User: I have a nanobody designed against an ester cyclase from Actinomycetes. How does the starting design sit on it?

Target sequence: MTQATELYDKWIRAWNGEMDLIDEIISPDFHFHPTNEESGEDYSGRDGVRKMITSSRTLFTPITFSIEIDPIIQGDLLAARWIGEGQYAGGFPGATAEPGTRVRFSAIDILRFKDGKFIEYWHNADDLTFMSSIGAVSFNG

Starting nanobody: QVQLQESGGGLVQAGGSLRLSCAASGSTDDIIWMGWYRQAPGKQREFVAISWLYLLNYAGSVKGRFTISRDNAKNTVYLQMNSLEPEDTAVYYCNVGKGKDQYWGQGTQVTVSA

Computed backbone of the complex, before any changes:
Amino acid sequence: MTQATELYDKWIRAWNGEMDLIDEIISPDFHFHPTNEESGEDYSGRDGVRKMITSSRTLFTPITFSIEIDPIIQGDLLAARWIGEGQYAGGFPGATAEPGTRVRFSAIDILRFKDGKFIEYWHNADDLTFMSSIGAVSFNG
Amino acid sequence: QVQLQESGGGLVQAGGSLRLSCAASGSTDDIIWMGWYRQAPGKQREFVAISWLYLLNYAGSVKGRFTISRDNAKNTVYLQMNSLEPEDTAVYYCNVGKGKDQYWGQGTQVTVSA
Repeated sequence: MTQATELYDKWIRAWNGEMDLIDEIISPDFHFHPTNEESGEDYSGRDGVRKMITSSRTLFTPITFSIEIDPIIQGDLLAARWIGEGQYAGGFPGATAEPGTRVRFSAIDILRFKDGKFIEYWHNADDLTFMSSIGAVSFNG
Repeated sequence: QVQLQESGGGLVQAGGSLRLSCAASGSTDDIIWMGWYRQAPGKQREFVAISWLYLLNYAGSVKGRFTISRDNAKNTVYLQMNSLEPEDTAVYYCNVGKGKDQYWGQGTQVTVSA
């Protein structure tokens, strides 16, 4: 077990609601690299991570994230695959699903670590599976 | 509570462009998503675009022509509307989610003339 693996375990615990871990595991210089530049996302620093987690968790009651594939580490980069599983809380605009609808989706995280903290984050999730499960998106109209 | 202030509507010829803005003020911590809906005369309010986290989504009728963007530092959402068509004529409403609550703007009129 490496220190990077321990760091990622705490990352998942923070995503599961242990928000006090963020000061321990996240660099003040943290930067998120969005997959869509047009999003205008500004998830810099520890406050950026808090907002990212809070915004995600609010859509569920409950949600649990678990590591599906243990971190793969090369140099200062870590990649891991997780599963999010829970129930939709309701209230998302355009969504047609009822509160309590079960959701399950996966993602890959890529994180750079430095001095025992995460400093950069790339993320790709199966957002189509999630959004479709709550009726928030429709393909071909 | 959250207050929404919309701007940028107006009259434009077909093929033209407009940029809508909606600034959120008040208790803006924990805003989760920001988006746009529209209501044409005689029709129900319909979804246009949403920005949630890093995700952007669009109604099929505007995809490729409209771009939603968001400045979280200013709690402001934008809608860049290009290649406007007469069918885009509607009152455009800003909509935000905070916790389990939704907030709506007063709306801004967009009129696209042939």

Reply: Mostly through CDR2, with residues numbered sequentially along each chain rather than by an antibody scheme. In that loop, I50 lies against target F92 and P93, W52 against target L59 and F92, and L53 against target M52 and S56. Binder Y54 hydrogen-bonds to target H123 and D127, and through its backbone to target E41. Binder L55 meets target D127, and L56 covers target N36, E38 and S39.

From CDR1, I32 touches target S55, while W33 joins framework Y37 at target P93. Every structure and binding effect here is computed, so however believable, none is a measurement.

User: Binder L53 rests against target M52 and S56. What's the predicted binding outcome of L53V?

Reply: No meaningful shift. The shorter valine touches target Y43 and S55 instead. Binder R70 gains a salt bridge to target E41, while binder Y54 loses its backbone hydrogen bond to that residue. These exchanges seem to balance, and the starting design remains the running best.

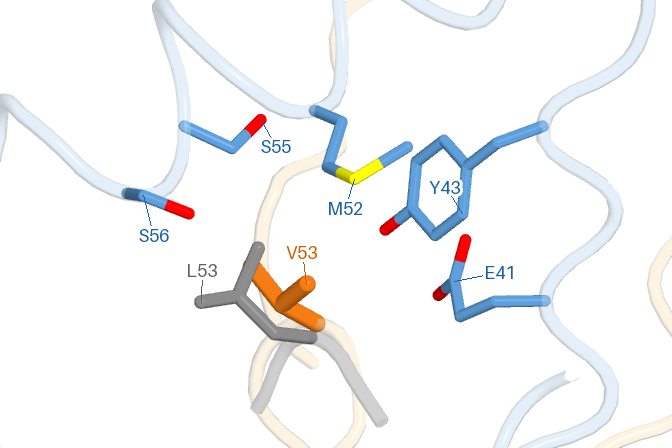
L53V beside target E41, Y43, M52, S55 and S56, with the old side chain gray, the new one orange and target residues blue. Each close-up shows one of several predicted models, with close polar atoms joined by dashes; the text goes by what most predictions agree on, which may be fewer bonds.

User: I31, in CDR1, only grazes target K51. Is predicted binding better after I31E, or not?

Reply: Not better; unchanged. Glutamate could pair with lysine, but it too only grazes K51. Binder R70 again takes over from Y54 at target E41, and binder N72 hydrogen-bonds to the backbone of target G40, with no net benefit. I31 stays.

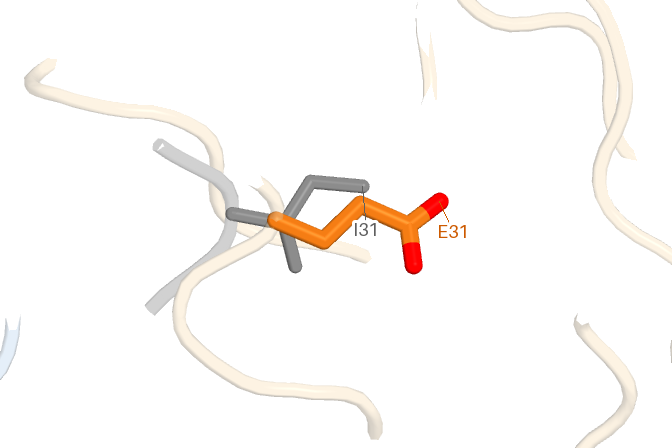
I31E, with no target residue near enough to draw.

User: Back to the leucine by target M52 and S56. Would ordering L53Q be expected to give me a better binder than I have now?

Reply: Yes, a better binder is predicted. Glutamine lies against target Y43 and hydrogen-bonds to target S55, S56 and the backbone of M52. The changes at binder R70, N72 and Y54 recur, but they brought no gain with I31E. The likelier cause is the amide, which satisfies polar groups that leucine and valine can only cover. This variant becomes the running best.

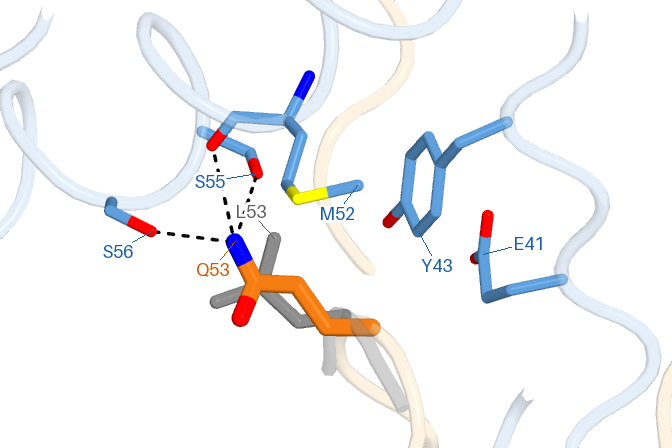
L53Q among target E41, Y43, M52, S55 and S56.

User: Binder W33 sits against target P93. Classify the predicted effect of W33E on binding as increased, decreased, or unchanged.

Reply: Decreased. Glutamate hardly reaches P93. Binder Y37 also loses P93, I50 loses target F92 and I32 loses target T58, despite new contacts for binder I32, W52 and L55. An aromatic face suits a proline ring, and replacing it with a charge probably loosens the whole patch. W33 stays.

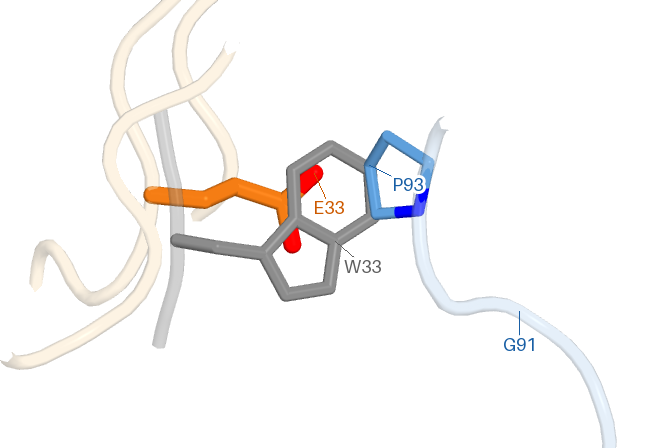
W33E near target G91 and P93.

User: And what's the predicted outcome of W33D, replacing that same tryptophan at target P93?

Reply: A large reduction. Aspartate makes no lasting contact, and the same neighboring contacts disappear. A new backbone hydrogen bond from binder I31 to target K51 doesn't compensate. Being shorter than glutamate, aspartate probably leaves even more of this nonpolar patch uncovered. The swap is dropped.

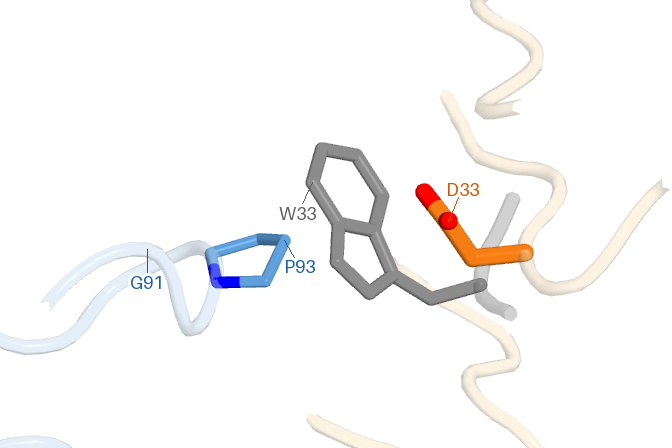
W33D near target G91 and P93.

User: In the running best, Y54 touches target F32 and H123 and hydrogen-bonds to H123. Is predicted binding better after Y54M, or not?

Reply: Better, yes. Methionine gives up H123 and settles among target F32, P34, N36, E41 and Y43, with a backbone hydrogen bond to N36. Its flexible chain seems to fit this pocket more closely than a rigid ring does. The new running best carries Q53 and M54.

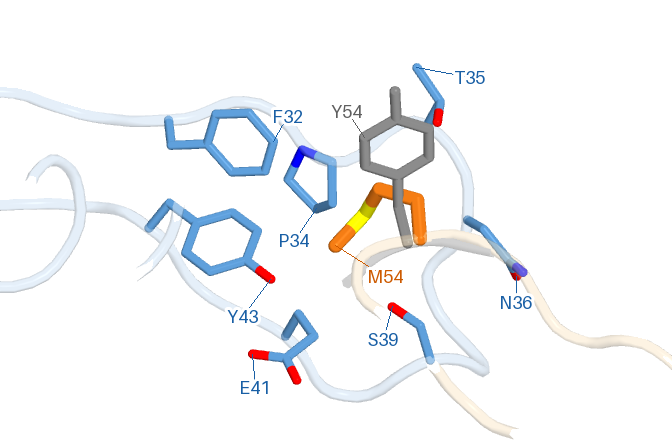
Y54M among target F32, P34, T35, N36, S39, E41 and Y43.

User: D101, in CDR3, has no lasting contact with the target. Would ordering D101Q be expected to give me a better binder?

Reply: No, an equivalent one is predicted. Glutamine finds no partner either, so removing the charge appears to matter little here. D101 stays.

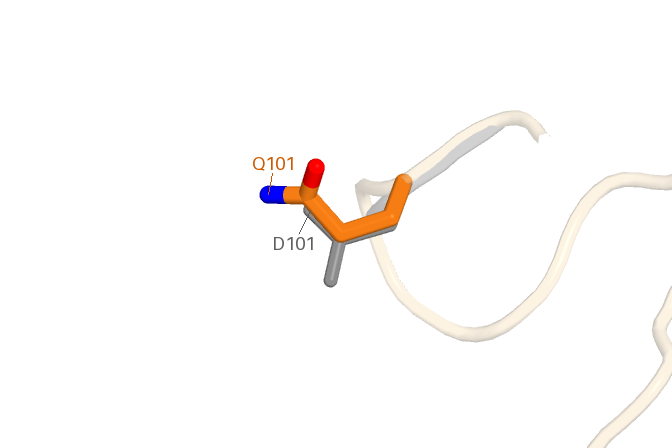
D101Q, with no target residue close enough to show.

User: Binder I50 lies against target F92 and P93. Is the predicted effect of I50V an increase, a decrease or no change?

Reply: An increase. Valine touches the same residues, so the contacts don't explain the gain. Possibly a side chain with the same branching but one carbon fewer lets the surfaces settle together more easily. V50 joins Q53 and M54 in the running best.

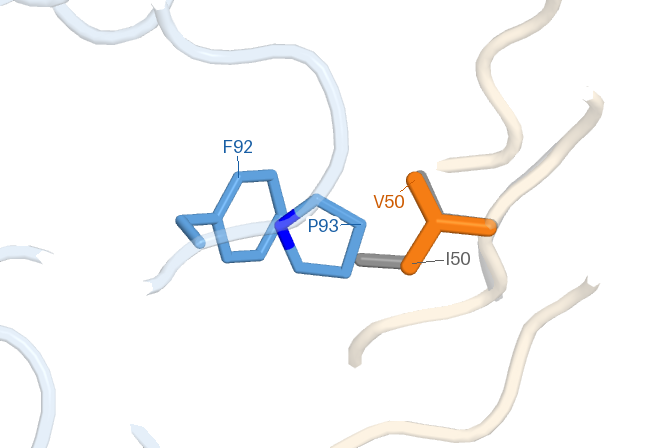
I50V against target F92 and P93.

User: Binder W52 now touches target L59, F92 and F130 and hydrogen-bonds to the backbone of target S55. What's the predicted outcome of W52Y?

Reply: No meaningful shift. Tyrosine keeps that hydrogen bond and the contacts with L59 and F92, losing F130 but lying closer against S55. Either aromatic with a polar group seems able to do this job. W52 stays.

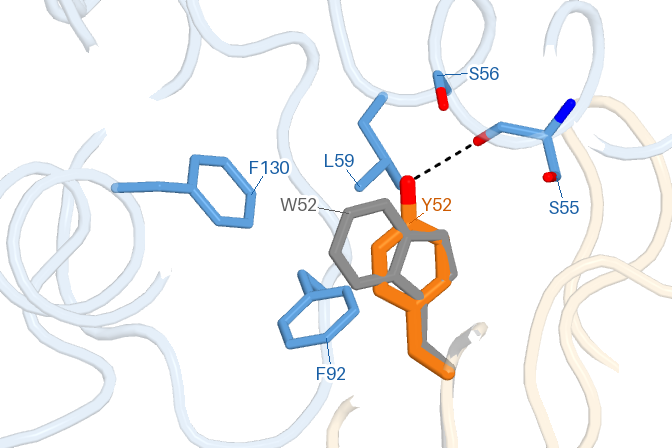
W52Y with target S55, S56, L59, F92 and F130.

User: G99, in CDR3, just brushes target T58. Is predicted binding better after G99E, or not?

Reply: Not better; about the same. Glutamate also just brushes T58, suggesting that this spot at the rim has room for a side chain but little to offer it. G99 stays.

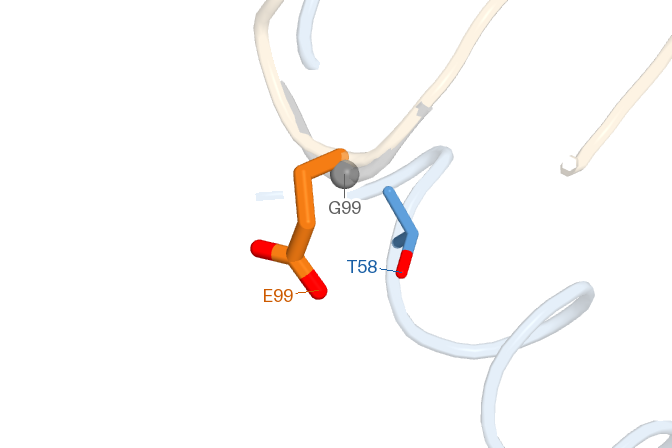
G99E near target T58.

User: Binder L55 rests against target D127 and M131. Would ordering L55P be expected to give me a better binder?

Reply: No, a far worse one is predicted. The variant has no reliable placement on the target, so its contacts can't be read. Proline restricts the backbone and removes its amide hydrogen, which may distort the loop carrying most of the interface. L55 stays.

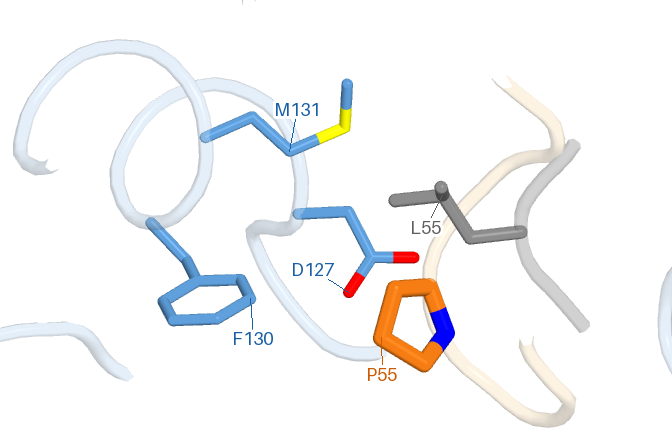
L55P laid onto the earlier design's pose, beside target D127, F130 and M131.

User: Binder K100 makes only glancing contact with target T58 and T61. Classify the predicted effect of K100I on binding.

Reply: Unchanged. Isoleucine has no lasting contact at all. The lysine probably contributes little, and a hydrophobic replacement finds nothing to bury itself against. The swap isn't kept.

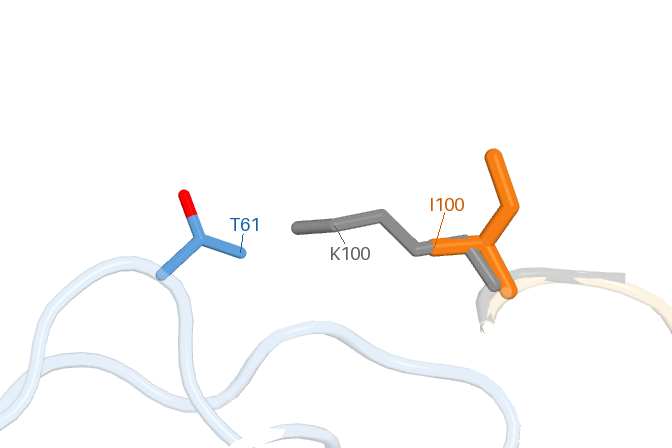
K100I near target T61.

User: Returning to the leucine at target D127 and M131, what's the predicted outcome of L55M?

Reply: No meaningful shift. Methionine keeps M131 and trades D127 for target F92. Unlike proline, it offers similar nonpolar bulk without constraining the backbone, which may be all this position needs. The running best keeps L55.

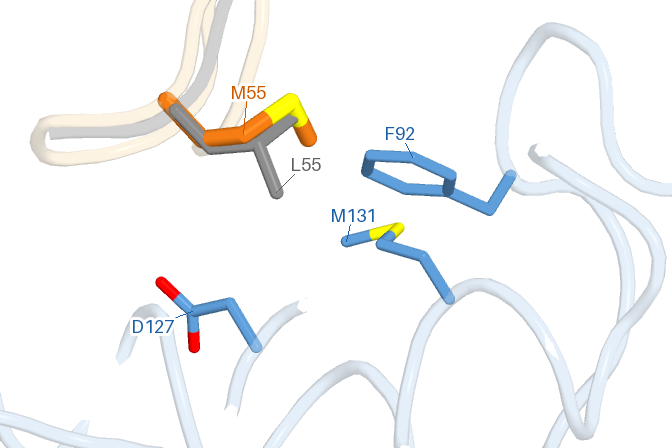
L55M with target F92, D127 and M131.

User: Binder M54 now touches target F32, P34 and E41, with its backbone hydrogen bond to N36. Is predicted binding better after going back with M54Y, or not?

Reply: Not. It's predicted to be worse. Tyrosine returns to F32 and target H123, giving up P34, E41 and the bond to N36. Added contacts from binder W52 to target S56 and binder L56 to target N36 don't make up for it. Methionine thus comes out ahead with either I50 or V50, supporting the idea of a closer fit, and it stays.

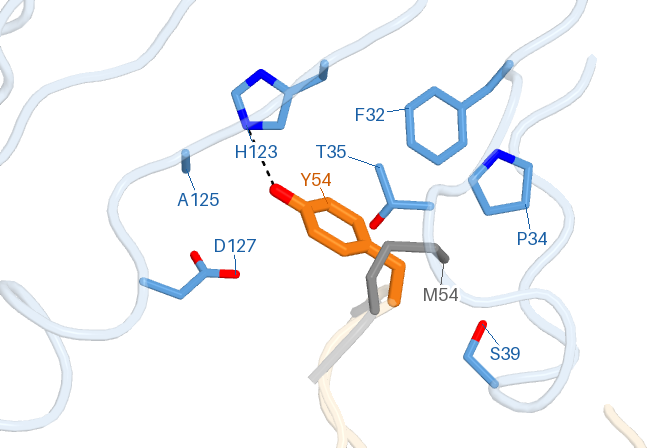
M54Y among target F32, P34, T35, S39, H123, A125 and D127.

User: Take the glycine skimming target T58 again. Would ordering G99N be expected to give me a better binder?

Reply: No, the prediction is an equivalent binder. Asparagine only skims T58, and binder M54 picks up target Y43 without a clear benefit. As with glutamate, the side chain seems too peripheral to matter. G99 stays.

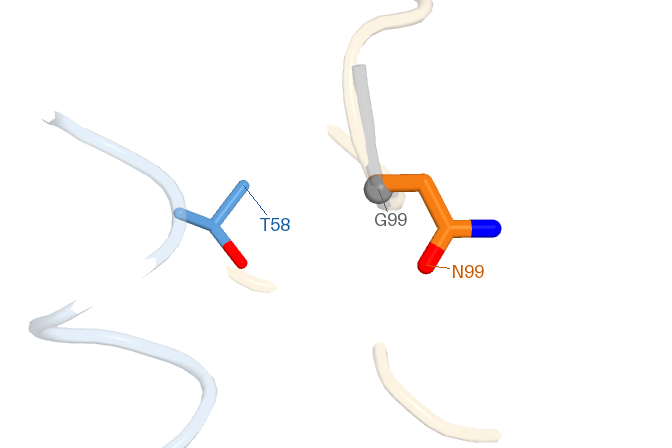
G99N near target T58.

User: Binder V50 sits against target F92 and P93. How would you classify the predicted effect of V50P?

Reply: Greatly decreased, with no trustworthy bound arrangement to inspect. Proline is close to valine in size, so the backbone is the likelier problem. This position normally lies in the strand leading into the CDR2 turn, where proline would disrupt hydrogen bonding. V50 stays.

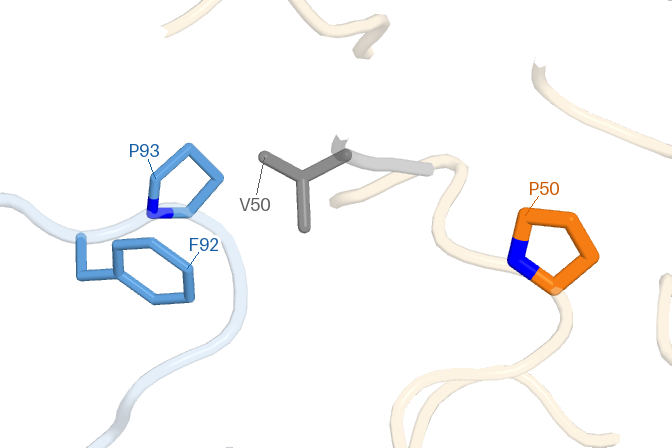
V50P laid onto the earlier design's pose, beside target F92 and P93.

User: What's the predicted outcome of M54P, replacing the methionine that touches target F32, P34 and E41 and bonds to N36?

Reply: A large reduction. Proline retains only E41. Binder W52 shifts, gaining target T58, P93 and a hydrogen bond to S55 but losing F130. Binder W33 loses target F92, and Y37 loses target P93. Proline probably both empties the pocket and bends the loop, disturbing contacts well beyond itself. M54 stays.

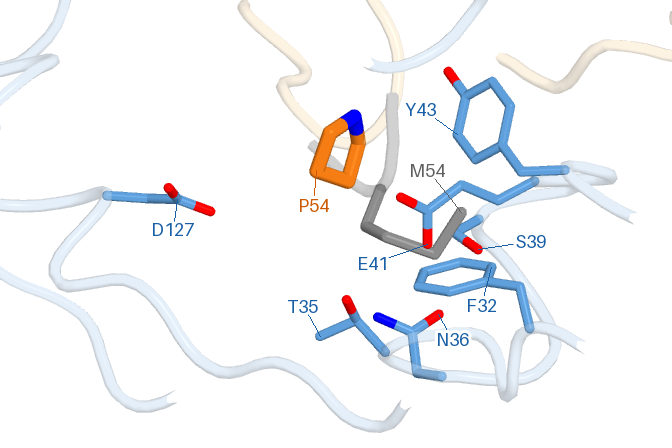
M54P with target F32, T35, N36, S39, E41, Y43 and D127.

User: N95, at the base of CDR3, only just reaches target P93. Is predicted binding better after N95A, or not?

Reply: Not better; unchanged. Alanine makes no lasting contact, so the asparagine's light touch appears dispensable. The running best keeps N95.

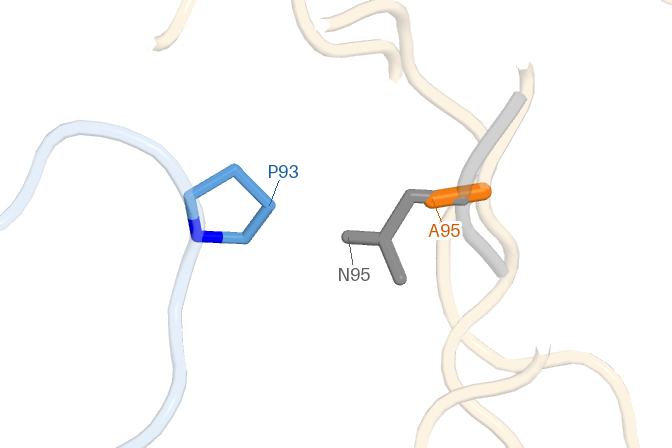
N95A near target P93.

User: Which design is best overall, then?

Reply: The one carrying I50V, L53Q and Y54M. It is predicted to bind far better than the start, and its modelled interface is confident.

Final nanobody: QVQLQESGGGLVQAGGSLRLSCAASGSTDDIIWMGWYRQAPGKQREFVAVSWQMLLNYAGSVKGRFTISRDNAKNTVYLQMNSLEPEDTAVYYCNVGKGKDQYWGQGTQVTVSA

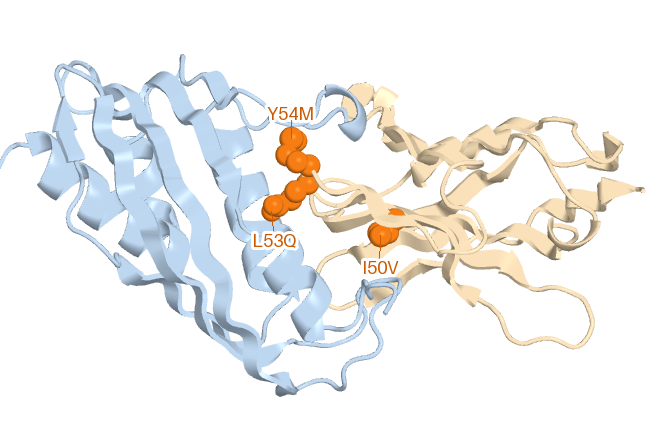
The whole final complex, with the target pale blue, the binder pale orange and side chains that differ from the start as orange spheres.

User: What does this target want from a binder?

Reply: The predictions favor a well-fitted CDR2 backed by nonpolar cover for target F92 and P93. That cover comes from binder W33, Y37, F47 and V50, with tryptophan preferred to an acid at 33 and valine to isoleucine at 50.

Along the loop, they favor an aromatic that can hydrogen-bond at 52, glutamine at 53 for the target's serines and helix backbone, and flexible methionine at 54 for the pocket by target F32 and P34. Leucine or methionine serves at 55, against target M131. Around this core, binder R70 and N72 engage target E41, and binder N57 and Q102 bond to the backbones of target A136 and G91, though no swap tests them.

The swaps tried at binder positions 31, 95, 99, 100 and 101 make little predicted difference. What the predictions most disfavor is an acidic residue at 33, or proline at 50, 54 or 55.